# Nanobody variants against a DUF1902 domain-containing protein

A phenylalanine on one of the helices of this DUF1902 domain-containing protein is the landmark of the site. Alanines and a valine flank it along the chain, and a loop carrying two aspartates follows.

The target sequence is: MYKVYFEVRDHDGKAYAIIAAFVGDDRVDTITRLAHGYEVPLPIQCIPDIVRMLAEHNIAVYQVIRYAKLNQSWPSPDSH

The starting nanobody (VHH) is: EVQLVESGGGLVQPGRSLTLSCAASGFTISSYGMGWYRQAPGKQRELVAAIGGKYTFYLDSVKGRFTISRDNAKNSIYLQMNSLRPEDTALYYCAARRLVGRDLEQYWGQGTQVTVSS

Every structure and outcome here is a computed prediction, not a measurement. Numbering runs sequentially along each chain, without an antibody scheme.

At the start, the binder's CDR3 lays R97 and L104 against that phenylalanine, target F22, while binder L99 meets target V23 and P43. From CDR2, Y55, F57 and L59 cover a surface running from target A20 to H57. Target D25 takes hydrogen bonds from the backbones of binder S31 and G53. Each change is made to the binder and judged against the baseline, the best design so far.

## S31->R + G52->V + L99->F

S31 shares a backbone hydrogen bond with target D25, which G52 only grazes. L99 pairs its backbone with target V23 and rests against V23 and P43. Together, the changes weaken predicted binding. No reliable pose emerges. All three add bulk, so crowding is plausible, but none can be singled out.

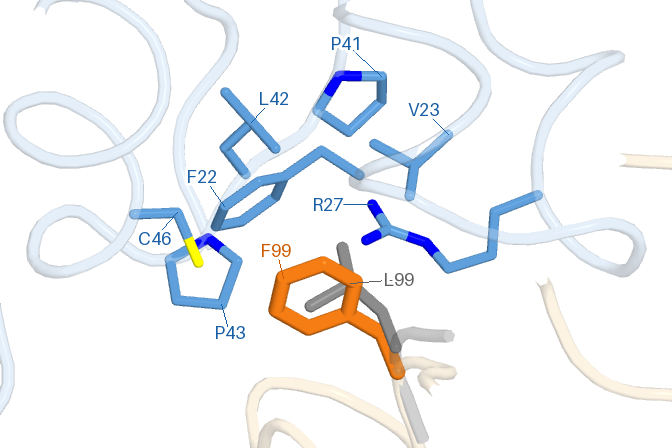
L99->F near target F22, V23 and P43, with the old side chain gray, the new one orange and target residues blue. Only one of the repeated predictions is pictured each time, with dashes for its possible hydrogen bonds; the discussion ignores those that don't recur across predictions.

## R97->L

R97 lies against target F22. With leucine here, predicted binding gets worse. The variant cannot be placed with confidence, but arginine's long chain and flat, charged tip may cover an aromatic ring in a way that a shorter, branched side chain cannot.

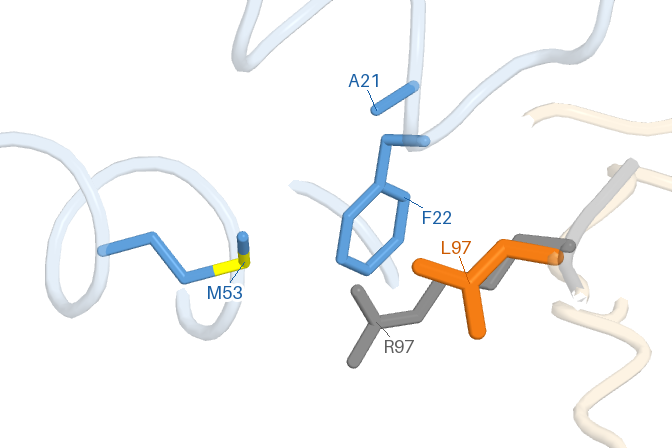
R97->L, laid onto the earlier design's pose, beside target A21, F22 and M53.

## Y55->E

Y55 covers target Y16, A17 and A20 and hydrogen-bonds to the backbone of A21. The glutamate mutant looks like a step backward in the prediction. Its pose is uncertain. The likely cost is trading a ring for a charge over a largely nonpolar stretch of helix.

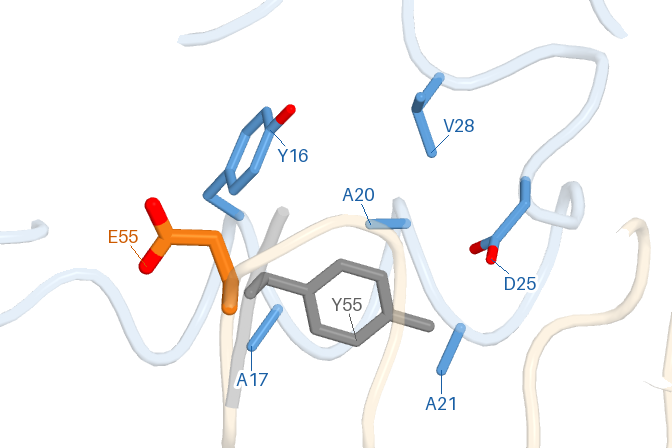
Y55->E beside target Y16, A17, A20 and A21.

## R102->D

R102, in CDR3, has a backbone hydrogen bond with target Q45. With aspartate in place, the binder is predicted to outperform the baseline by a wide margin, and this design becomes the new baseline.

D102 only skims target M1, P43, Q45 and Q72 through W74, so direct contacts do not explain the gain. Electrostatics may, since target R27 and the amino terminus at M1 should suit a short acid better than an arginine. Nearby, binder L99 now also reaches target R27, and binder L104 reaches target C46.

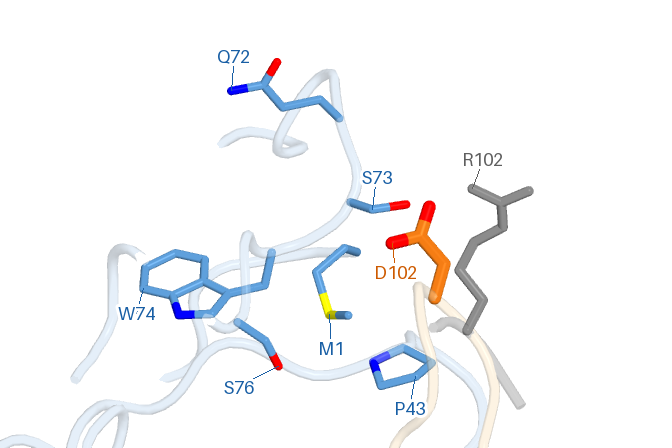
R102->D among target M1, P43, Q72, S73 and W74.

## S30->Y + L99->D + L104->I

S30 brushes target D25. L99 sits against target V23, R27 and P43, and L104 against target F22 and C46. This combination tends to worsen modelled binding severely, and it yields no dependable pose. A charge in the mostly nonpolar niche of L99 is a reasonable suspect, though the other changes may contribute.

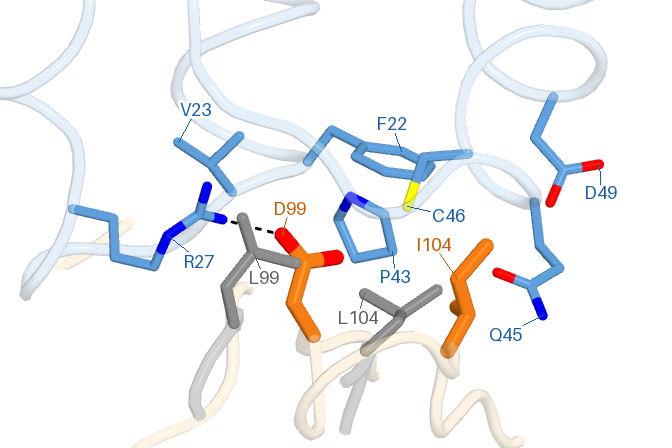
L99->D + L104->I with target F22, V23, R27, P43 and C46.

## D102->E

D102 has only glancing contact with target M1, P43 and their surroundings. Lengthening it to glutamate weakens predicted binding. Yet E102 touches more, leaning on target M1 and P43 and making hydrogen bonds with M1 and Q45 that involve backbone atoms. These contacts do not account for the loss, although a longer side chain may cost more to hold still.

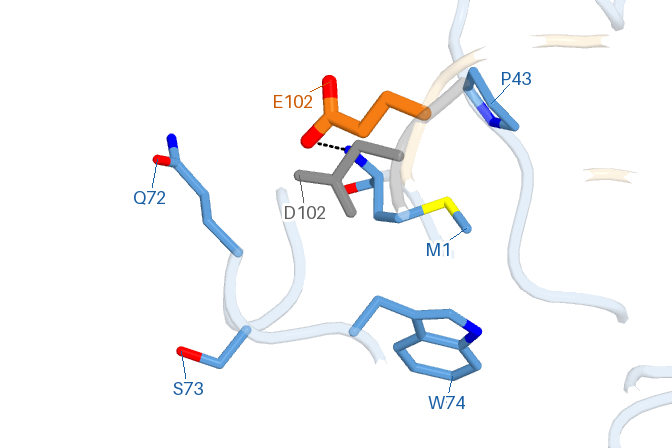
D102->E near target M1, P43 and W74.

## D102->M

The same aspartate, loosely placed by target M1 and P43, becomes methionine. Here, predicted binding gets much worse. M102 settles against target P43, while binder L104 loses target C46. The position seems to gain nothing from hydrophobic bulk, which removes the charge and may shift the loop.

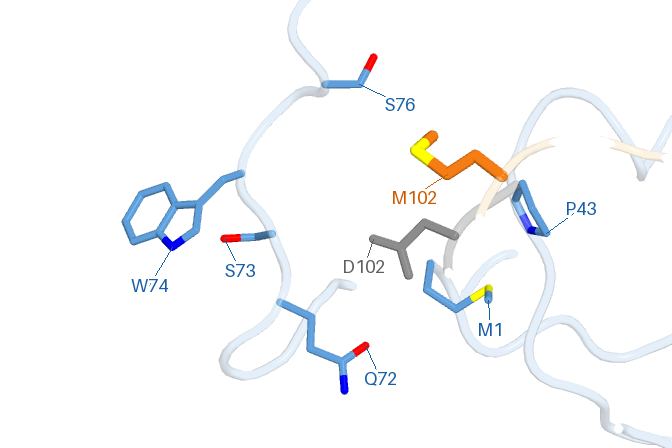
D102->M near target M1, P43, W74 and S76.

## G52->F + Y55->N + F57->L

G52 is at the fringe of target D25. Y55 spans target A17, A20 and A21, and F57 contacts target K14, A17, I18 and H57. In the model, this mutant looks like a large step backward. It has no convincing pose. A ring may not fit where glycine was, but this design cannot separate that from the loss of two aromatic side chains.

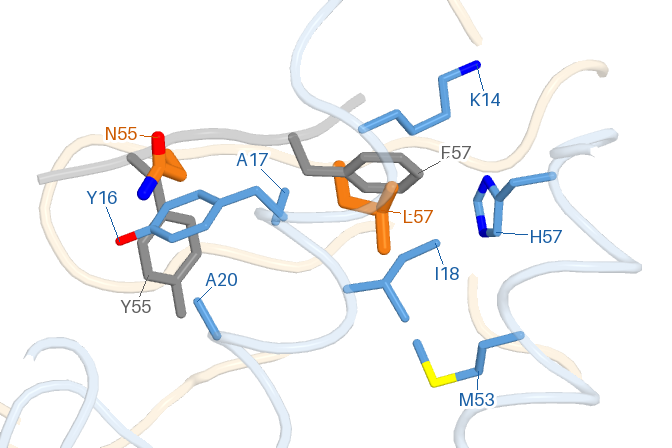
Y55->N + F57->L with target K14, A17, I18, A20 and H57.

## D102->G

This change removes the side chain that skirts target M1, P43 and W74. With glycine in place, the binder is predicted to underperform the baseline. G102 still makes only faint contact. The backbone hydrogen bond to target R27 passes from binder G101 to L99, and binder L104 comes off target F22. Aspartate may therefore help hold the shape of CDR3 as well as supply a charge.

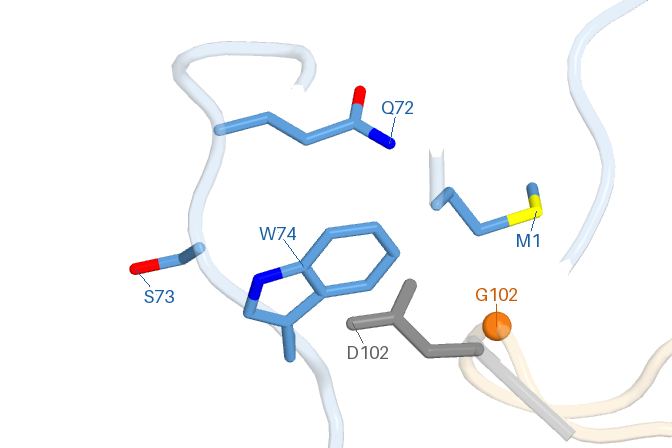
D102->G beside target M1, Q72, S73 and W74.

## R97->K + D102->G + L104->G

R97 and L104 both rest on target F22, L104 also meets target C46, and D102 lies loosely near target M1. This set tends to worsen computed binding greatly, leaving the pose unresolved. D102->G is unfavorable alone, and the larger loss here suggests that disturbing the cover over target F22 adds to the cost.

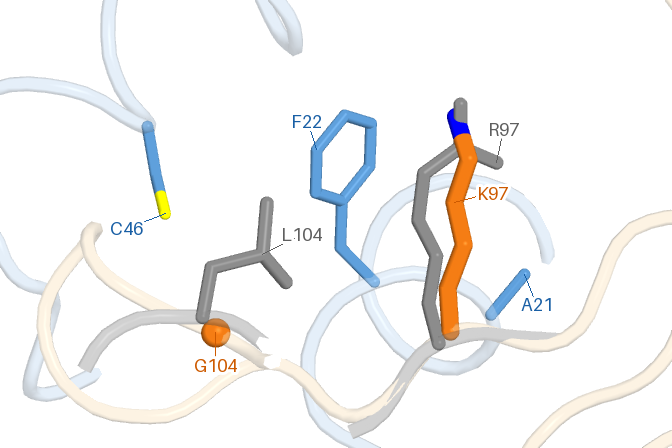
R97->K + L104->G, laid onto the earlier design's pose, with target A21, F22 and C46.

## V100->L

V100 makes only marginal contact with target R27. Leucine here weakens predicted binding. L100 engages that arginine no more than valine does, and over in CDR2, Y55 loses its hydrogen bond to the backbone of target A21. The local contacts offer no clear explanation.

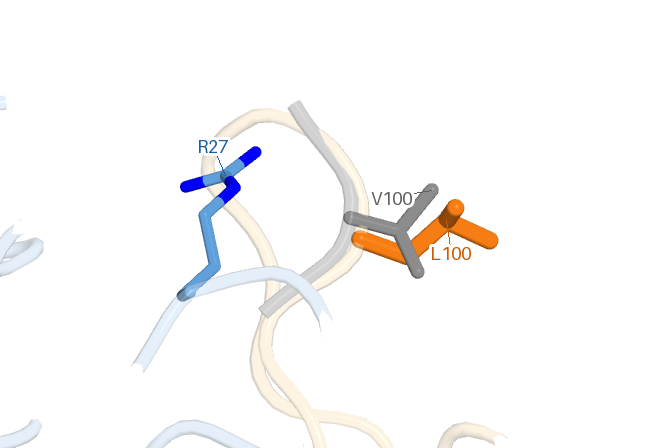
V100->L next to target R27.

## G33->I + Y55->L + L99->M

G33 lies just within reach of target A21, G24 and D25. Y55 covers the target's helical alanines, and L99 sits on target V23, R27 and P43. With all three changed, predicted binding gets far worse. No trustworthy pose is available. Isoleucine may lack room at position 33, but its effect is entangled with the replacement of two packing residues.

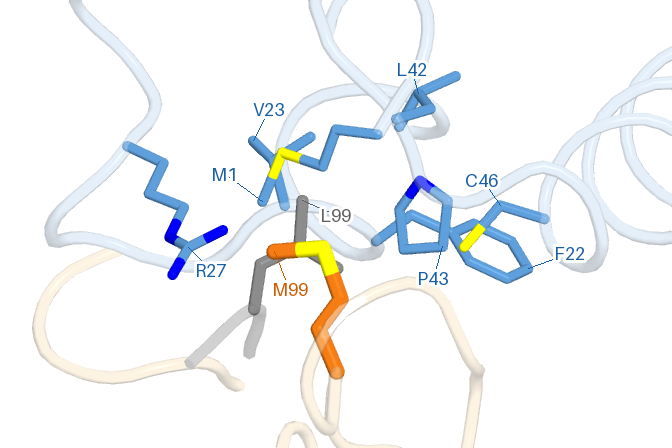
L99->M among target F22, V23, R27 and P43.

## Y55->N + T56->I + F57->L

Y55 lies over target A17, A20 and A21, T56 grazes target A17, and F57 meets target K14, A17, I18 and H57. This mutant looks like an improvement in the prediction, and all three changes pass into the baseline.

N55 contacts target Y16 and A17, L57 keeps target K14, I18 and H57, and I56 has no consistent partner. The earlier design with G52->F shares two of these changes and fares far worse, which points to harm from F52, help from I56, or both.

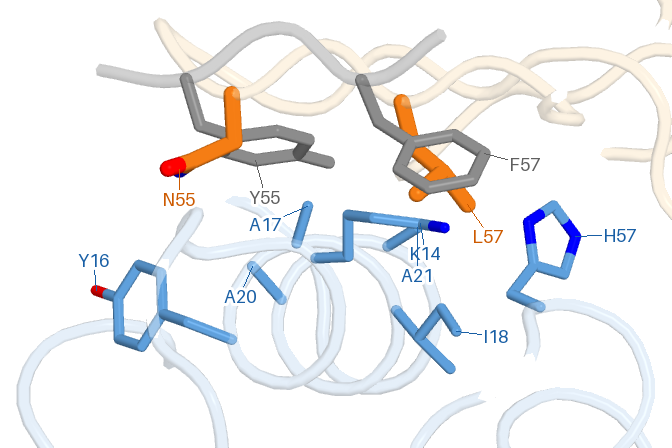
Y55->N + F57->L against target K14, Y16, A17, I18 and H57.

## N55->Y

N55 rests against target Y16 and A17. With tyrosine back in place, the binder is predicted to outperform the baseline, and it becomes the new one. Y55 again spreads over target A17, A20 and A21, where small side chains probably leave a shallow bed for a ring. The previous gain therefore seems to come from T56->I, F57->L or the pair, in spite of the asparagine.

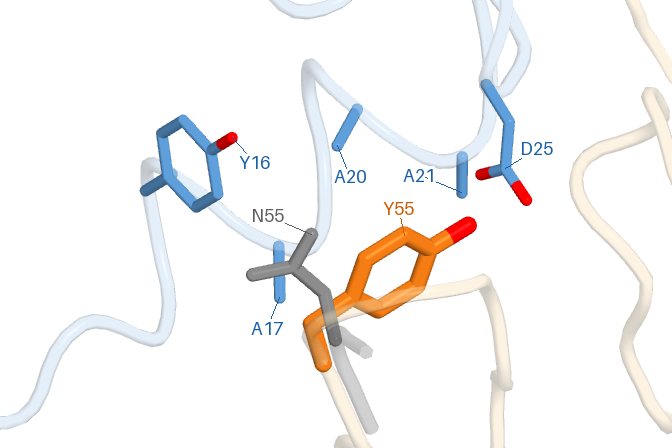
N55->Y over target Y16, A17, A20 and A21.

## Y55->W

Y55 covers target A17, A20 and A21. Consider tryptophan, which tends to leave predicted binding about where it is, so the baseline keeps tyrosine. W55 covers the same alanines and adds target Y16. Either ring appears to serve this patch, with no evident reward for the extra area.

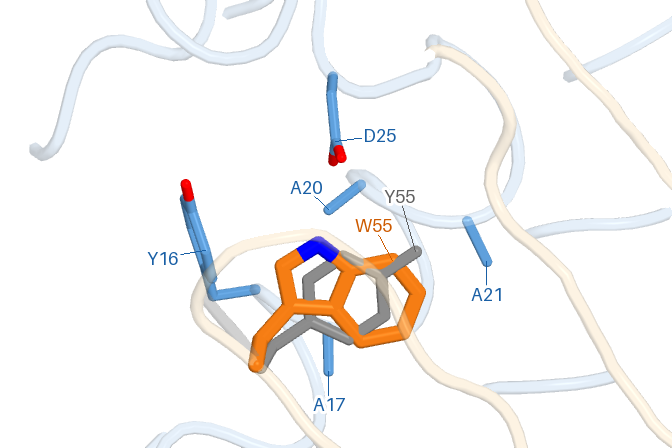
Y55->W over target Y16, A17, A20 and A21.

## L59->I

L59 leans on target H57. Changing it to its isomer sharply weakens predicted binding, and the model finds no settled pose. Isoleucine is similarly hydrophobic but branches nearer the backbone, so the position is probably sensitive to shape.

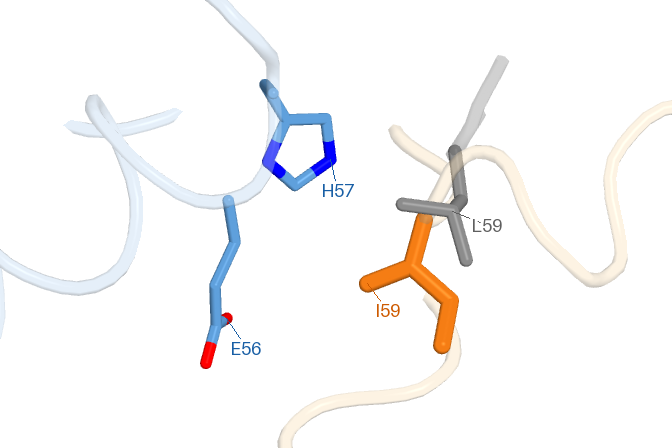
L59->I beside target E56 and H57.

## L59->A

The leucine against target H57 is now cut back to a methyl group. Predicted binding gets much worse. A59 hardly reaches the histidine, and binder L57 loses it too, although binder L47 gains a packing contact there. Leucine at 59 seems to have the reach and shape needed to seat this edge of the interface.

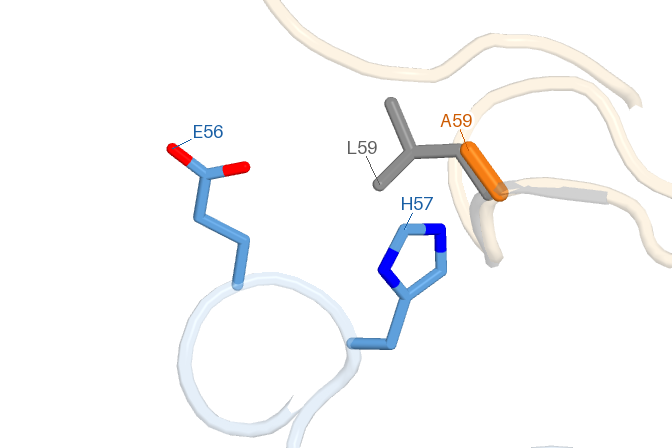
L59->A beside target E56 and H57.

## G52->N + L99->E + V100->W

G52 and V100 lightly touch target D25 and R27, respectively. L99 has its backbone bond to target V23 and lies against V23, R27 and P43. The mutant looks like a major step backward in the model, with no pose firm enough to interpret. Both an acid at 99 and extra bulk at the other positions could be responsible.

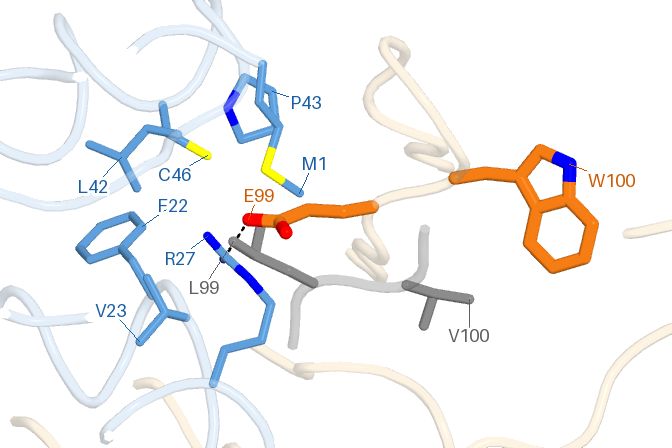
L99->E + V100->W with target F22, V23, R27 and P43.

## G33->Y + Y55->F + D102->P

G33 borders target A21 and G24, Y55 covers the target's alanine patch, and D102 in this baseline rests on target M1. With these changes in place, the binder is predicted to fall far below the baseline. Its placement is uncertain. Crowding at 33 or a proline constraint in CDR3 seems likelier to matter than the lost hydroxyl at 55, but none is tested alone.

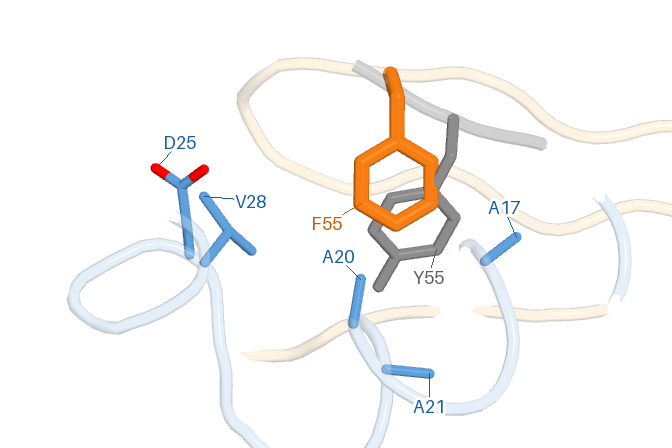
Y55->F near target A17, A20, A21 and D25.

## The best design: T56->I + F57->L + R102->D

The best design overall is the one obtained with N55->Y. It differs from the start at three positions, is predicted to bind far better, and has a confidently modelled interface.

Its sequence is: EVQLVESGGGLVQPGRSLTLSCAASGFTISSYGMGWYRQAPGKQRELVAAIGGKYILYLDSVKGRFTISRDNAKNSIYLQMNSLRPEDTALYYCAARRLVGDDLEQYWGQGTQVTVSS

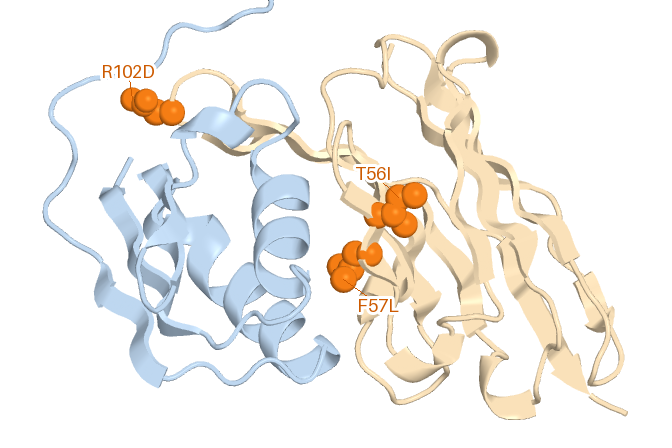
The whole final complex, with the target pale blue, the binder pale orange and side chains that differ from the start as orange spheres.

## What this target wants from a binder

In CDR3, the predictions favor R97 and L104 over target F22, and L99 against target V23, R27 and P43 with its backbone paired to V23. At binder position 102 they favor a short acid. Aspartate beats arginine, glutamate, methionine and glycine despite touching little, so more contact is not a dependable guide there.

In CDR2, they favor tyrosine or tryptophan at 55 over the target's alanines, and leucine at 59 against target H57. Binder I56 and L57 are favored together, though their separate contributions are unknown. The framework completes the modelled interface, with binder Y37 on target M53 and binder D60 in a salt bridge with target K14.

The predictions argue against glutamate or asparagine at binder position 55, isoleucine or alanine at 59, and leucine at 97 or 100. Designs that enlarge G33 or G52, or replace L99 or L104, also rank lower every time. Those changes only ever appear alongside others, so keeping these glycines and leucines is a prudent choice that rests on weaker evidence.